# Mutating a minibinder against a DUF2958 protein

The target is a DUF2958 domain-containing protein from Sphingomonadaceae.

Target sequence: MEWTSLIRPQQLQQLIINHETQQPLKGTRREIDFQPVVALHIPDTYCLWLLSEVDNEGMAFGLCQIQVAEIGSVWLPEVADLDLNGVRVTEDETFRAQRTLSEYAALAKRNGGLLLL

Starting binder: GPKMVKKKKILDDKSWEWVEEPEYPKEYWKKITRKAMKLIKLLAKELGEEMATQKRELLKIMKELNKEKPGLYIEDAEEYVRLVKERYEELLQ

Every structure and outcome here reflects how a predictive model sees the interface, and none comes from an experiment.

## Round 1

What does D13F+T33Y+Y80T do to the starting design?

Prediction: The binder is much less likely to bind, by the model, and cannot be placed reliably. Binder D13 originally forms a salt bridge with target R110, which phenylalanine cannot do, while binder T33 hydrogen-bonds to the backbone of target W75. Either change could contribute.

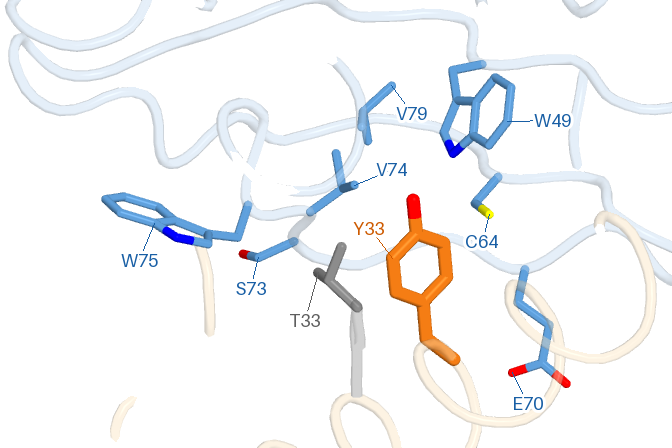
T33Y overlaid on the earlier pose near target W49 and W75, with the old side chain gray, the new one orange and target residues blue. The close-ups each come from a single predicted structure, whose polar contacts are dashed; the text follows the consensus of the predictions, so the two can differ.

## Round 2

How does K26V+L39S+Q54F compare with the incumbent, the best design so far?

Prediction: The modelled interaction gets much weaker. Binder V26 still touches target M59 but lacks lysine's salt bridges to target D55 and E57, and the small, polar S39 lets go of target I66. These losses plausibly outweigh the packing of binder F54 against target T45, Y46 and C47.

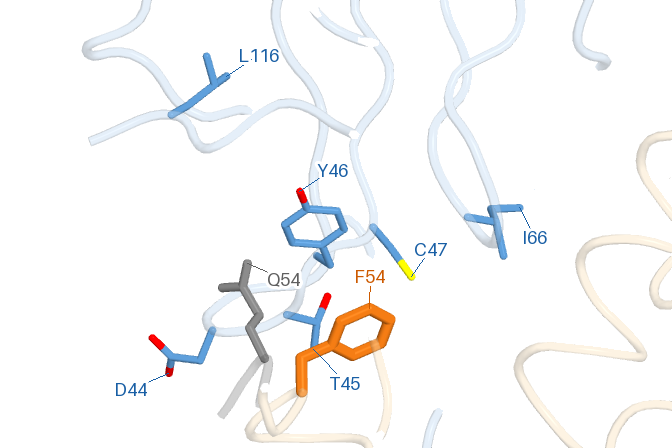
Q54F beside target T45, Y46 and C47.

## Round 3

What follows from K30D+L39V+M51R?

Prediction: Affinity is expected to fall sharply, and no dependable pose emerges. Binder K30 lies against target W75 in the incumbent, and a short, acidic aspartate may cover that ring poorly. Its effect cannot be separated from those of the other mutations.

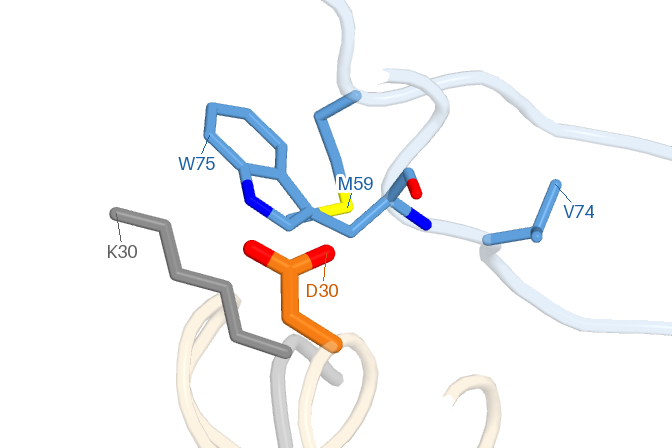
K30D overlaid on the earlier pose, with target M59, V74 and W75.

## Round 4

How does the interface respond to W29L+M37W+Y80T?

Prediction: The modelled interface deteriorates. Binder W37 keeps methionine's partners, adds target W49 and I66, and hydrogen-bonds to the backbone of target E78. However, binder L29 loses target G72, binder I40 loses target L82, and binder Q54 loses target T45. Local gains can come with losses elsewhere.

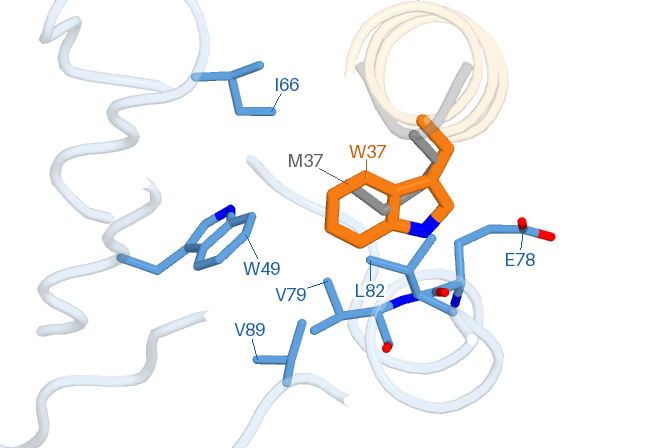
M37W among target W49, I66, E78, V79 and L82.

## Round 5

What is the effect of K6T+K26E+I40E?

Prediction: This set is predicted to destabilize the complex severely, leaving no trustworthy pose. Binder K26 normally pairs with target D55 and E57, while binder I40 sits in a hydrophobic patch including target I42, W49, I66, L82 and L84. Glutamate probably brings repulsion at the first site and a buried charge at the second.

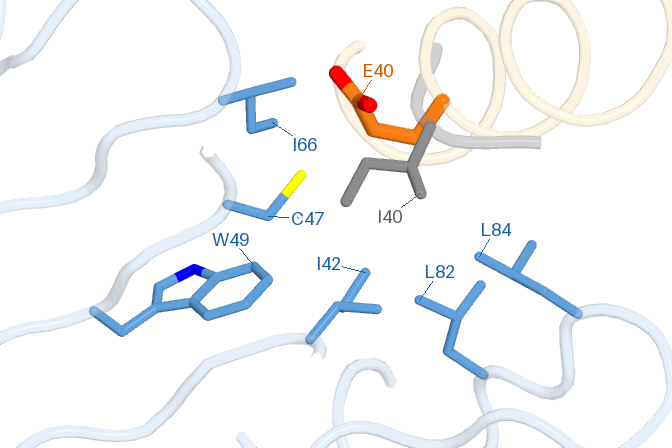
I40E overlaid on the earlier pose, amid target I42, W49, I66, L82 and L84.

## Round 6

Does L59V alone make a difference?

Prediction: The modelled interaction is about as strong as before, and the incumbent stays. The shorter side chain no longer reaches target Y46, and binder Q54 stops packing against target T45. Neither contact seems essential in this design.

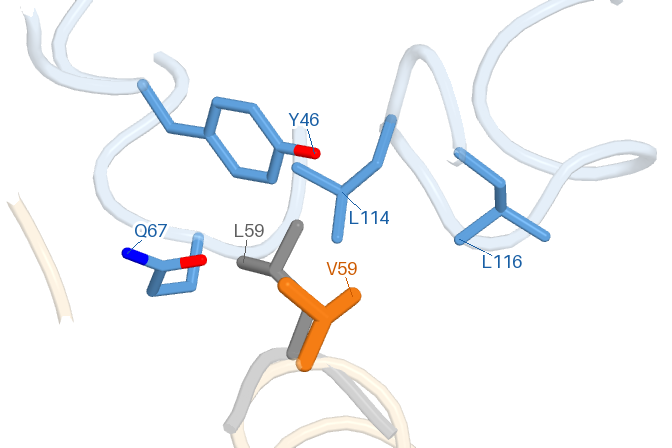
L59V near target Y46 and Q67.

## Round 7

What happens with Q54L+K63T+Y73T?

Prediction: Binding becomes far less likely, by the model. All three positions disengage and the binder shifts. Gone are the hydrogen bonds from binder Q54 to the backbone of target T45 and from binder Y73 to target E70. A new salt bridge from binder K55 to target D44 apparently cannot compensate.

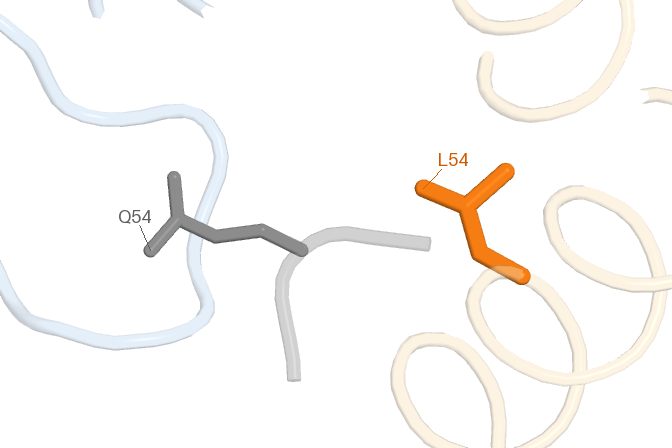
Q54L, with the old binder superimposed on the new pose.

## Round 8

How does L43R fare?

Prediction: It is expected to reduce affinity greatly. Binder L43 only grazes target I66, whereas arginine lies against target Q67 in a shifted pose that separates binder Q54 from target T45 and Y46. A long, charged side chain may be hard to accommodate beside the hydrophobic patch.

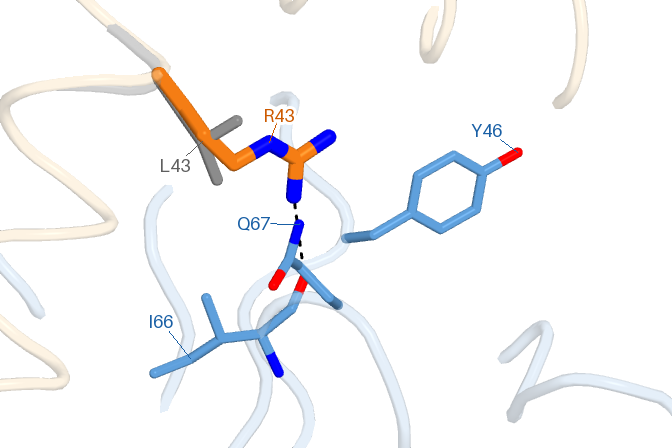
L43R with target Y46, I66 and Q67.

## Round 9

What does Y80N bring?

Prediction: The modelled interface improves, and this variant becomes the incumbent. In the binder's second helix, a tyrosine that merely brushes target Q67 gives way to an asparagine that hydrogen-bonds to it. Binder K55 also gains target Y46 and L115, although binder Q54 loses target T45. The benefit may come from the amide pairing, the repacking or both.

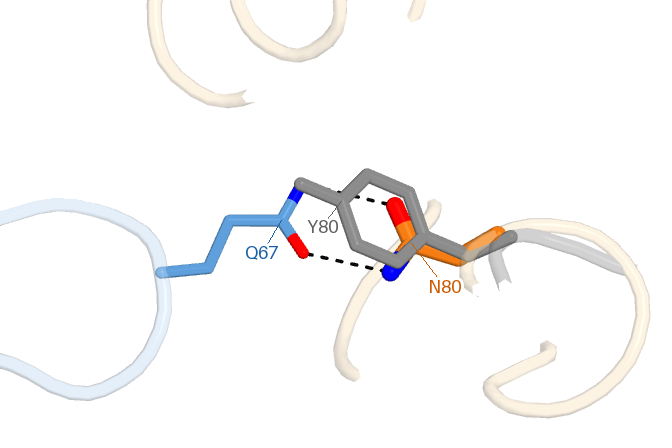
Y80N beside target Q67.

## Round 10

With Y80N in place, what does R56M do?

Prediction: The modelled interaction gets weaker. Both side chains touch target L115, so the direct contact does not explain the result. Nearby, binder M51 and K55 lose target Y46 and binder A52 loses target D44, suggesting a looser fit along that loop.

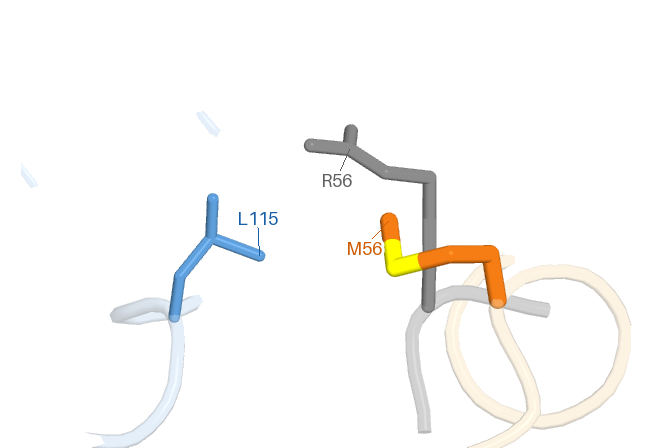
R56M beside target L115.

## Round 11

How does A36K+M62Q+N66A compare with the incumbent?

Prediction: The modelled interface deteriorates badly. Binder K36 forms a salt bridge with target E70, but the pose moves. Binder Q62 trades methionine's partners, target Y46 and Q67, for target L117, and binder A66 cannot hold target V68. The end of the binder's first helix appears to lose its seat.

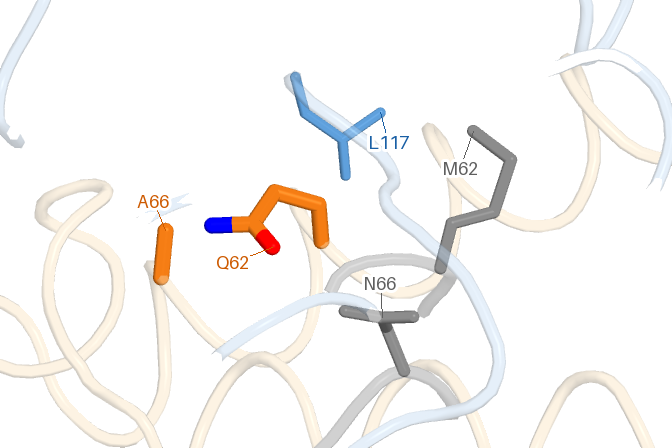
M62Q+N66A near target L117, with the old binder superimposed on the new pose.

## Round 12

What results from T33W+K55H+K63V?

Prediction: Expected affinity hardly changes, so none of these is kept. Binder W33 spreads over a wider surface, including target W49, I66 and V79. Hydrogen bonds to the target backbone appear at S73 and D44 but vanish at W75 and K109, so gains and losses may cancel.

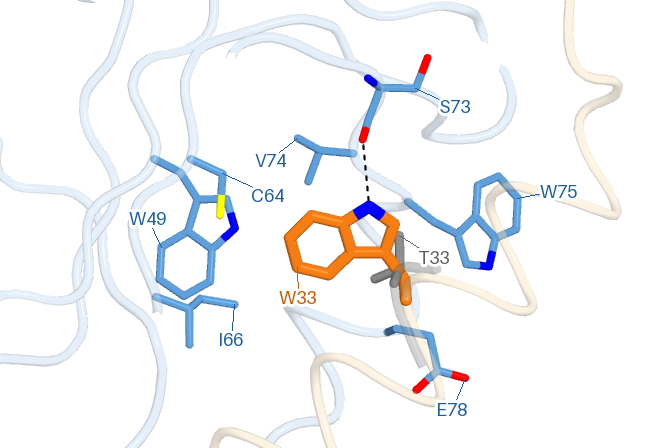
T33W among target W49, I66, S73 and W75.

## Round 13

Which way does I10R+M62Q+N66A move the design?

Prediction: It is less likely to bind, by the model. Binder R10 gains a salt bridge to target D33, and binder Q62 hydrogen-bonds to target Q67. Yet binder positions 51, 55 and 62 all lose target Y46, and binder A66 scarcely reaches target V68. The polar additions seem not to repay the lost packing.

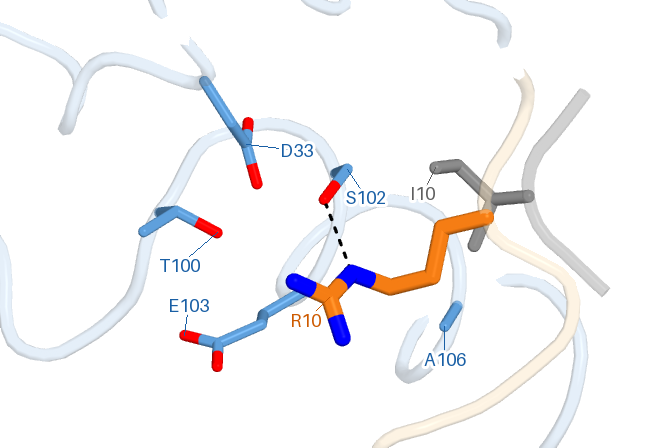
I10R with target D33, S102 and E103.

## Round 14

What is the outcome of K7N+K30V+R34N?

Prediction: The complex is predicted to be strongly destabilized, with no reliable arrangement. Binder K30 and R34 previously rest against target W75 and E78 respectively, while binder K7 only skims target E31. Shortening the two helix side chains is a plausible cause, though neither is tested alone.

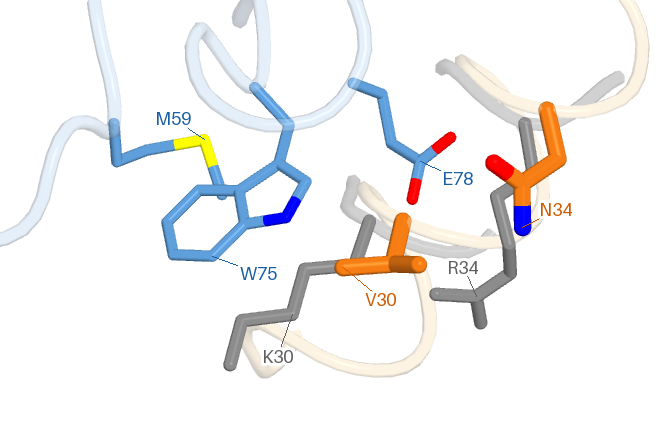
K30V+R34N with target M59, W75 and E78.

## Round 15

How does the complex respond to L65Y?

Prediction: The modelled interaction weakens drastically. Binder L65 makes only glancing contact with target Q67, and tyrosine finds no lasting partner. The pose changes, parting binder M51 from target Y46 and binder K55 from target L115. The bulkier ring may disturb the binder's own packing, but the contacts leave the cause open.

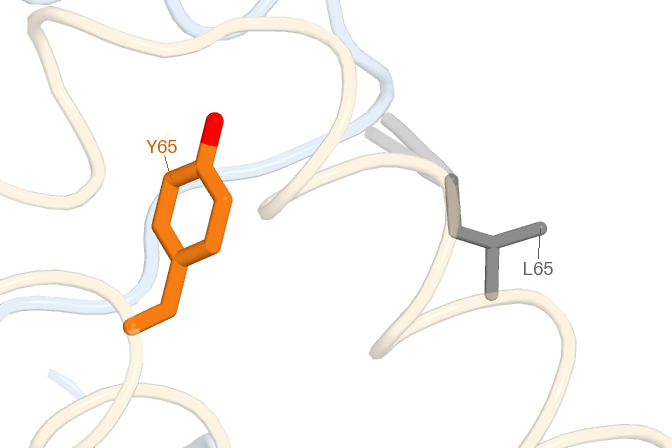
L65Y, with the old binder superimposed on the new pose.

## Round 16

What happens with K6L+K55A+Y73W?

Prediction: Together they are expected to enhance affinity, and all three carry forward. Binder L6, on the first strand, makes a backbone-to-backbone hydrogen bond with target G27 and nestles against target T28 and R29. Binder A55 retains only target Y46, and binder W73 only target Q67. The strand's new hold may explain the gain, but no mutation is isolated.

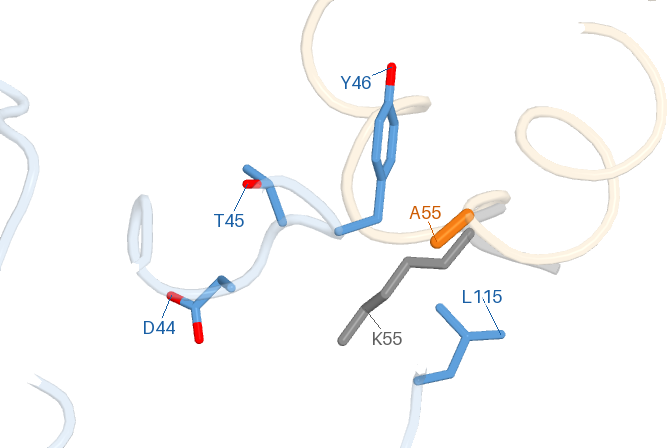
K55A near target D44, T45, Y46 and L115.

## Round 17

How does L6K+I10R+M62Q fare?

Prediction: By the model, this variant is much less likely to bind. Restoring binder K6 undoes the hydrogen bond to target G27, and binder Q62 leaves target Y46 and Q67 for L117. Salt bridges from binder R10 to target D33 and E103 do not rescue the design.

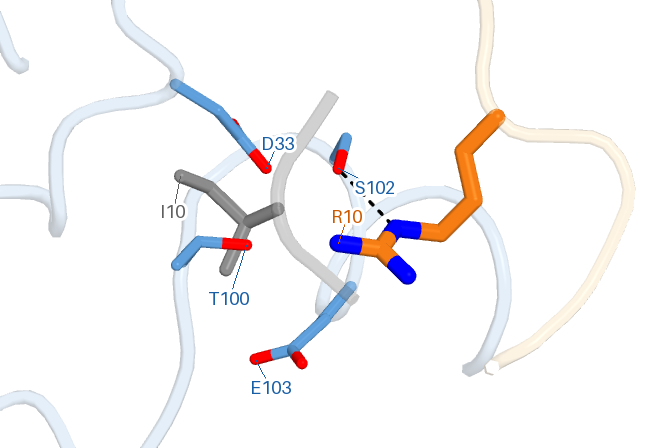
I10R near target D33, S102 and E103, with the old binder superimposed on the new pose.

## Round 18

What follows from A36K+A55K+M62Q?

Prediction: A large drop in affinity is expected. As in round 11, the binder shifts, its K36 pairing with target E70 and its Q62 moving to target L117. Binder position 55 also loses target Y46. Every variant containing M62Q falls behind, which suggests that methionine matters, although other mutations always accompany it.

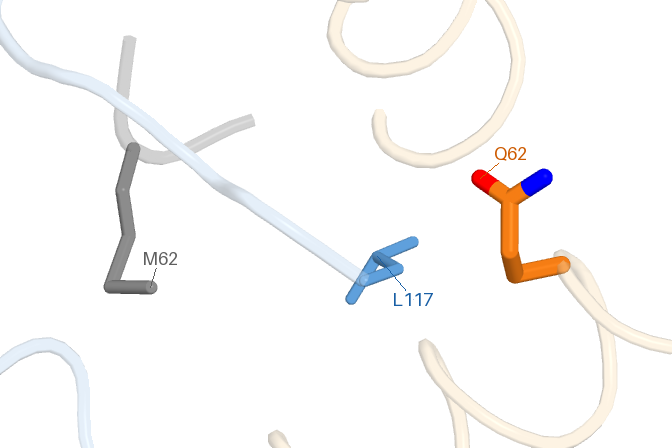
M62Q near target L117, with the old binder superimposed on the new pose.

## Round 19

What is the effect of K14G+L39Y+N80H?

Prediction: The set is predicted to stabilize the complex, giving a new incumbent. Binder Y39 keeps leucine's partners, target I66 and Q67, while binder H80 gives up the hydrogen bond to target Q67. Near the new glycine, binder I10 gains target A105 and K109, and a salt bridge from binder D12 to target K109 replaces that from binder D13 to target R110. The credit cannot be divided among the mutations.

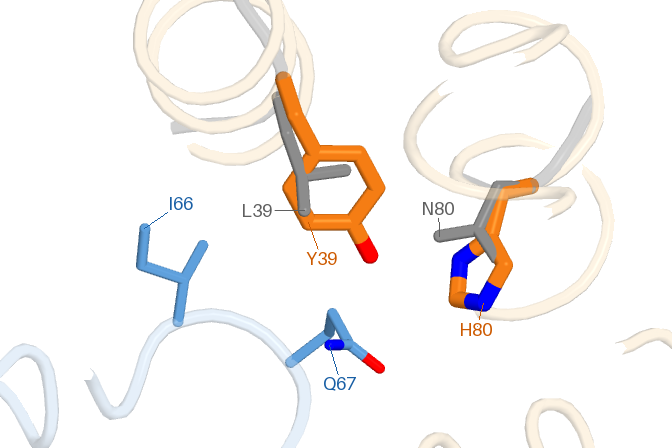
L39Y+N80H with target I66 and Q67.

## The resulting design

The best design overall comes from round 19 and is far more likely to bind than the start, by the model. Its net mutations are K6L+K14G+L39Y+K55A+Y73W+Y80H.

Final binder: GPKMVLKKKILDDGSWEWVEEPEYPKEYWKKITRKAMKYIKLLAKELGEEMATQARELLKIMKELNKEKPGLWIEDAEEHVRLVKERYEELLQ

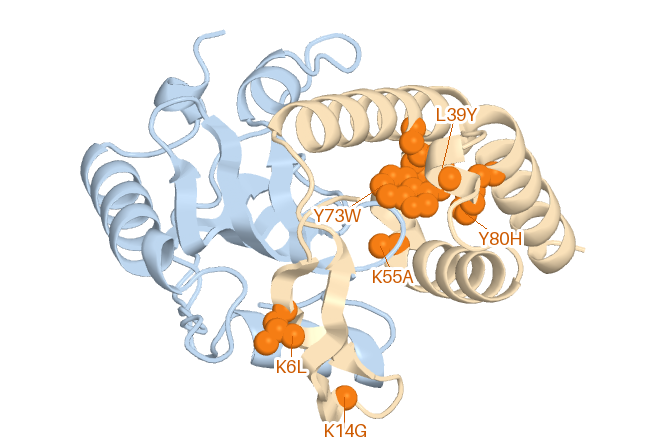
The whole final complex, with the target pale blue, the binder pale orange and side chains that differ from the start as orange spheres.

## What this target wants

The predictions favor a long binder helix with a hydrophobic center: I40, supported by M37 and A44, covers the target patch around W49, I66, L82 and L84. Leucine or tyrosine at binder position 39 suits target I66 and Q67. Toward one end, they favor a positive binder K26 facing target D55 and E57, with long side chains at 30 and 34 against target W75 and E78. Toward the other, they favor nonpolar packing around target Y46, including binder M62.

Beyond the helix, the preferred design holds the target's G27–R29 loop with binder L6 and the helix around target A106 with binder I10. Asparagine outperforms tyrosine at binder position 80, though its hydrogen bond is dispensable in the final combination.

Single mutations argue against binder L43R, R56M and L65Y. Combined ones caution, less directly, against acids at binder positions 26, 30 and 40, lysine at 36 and glutamine at 62. Across the series, the model does not favor extra salt bridges that come with a displaced binder.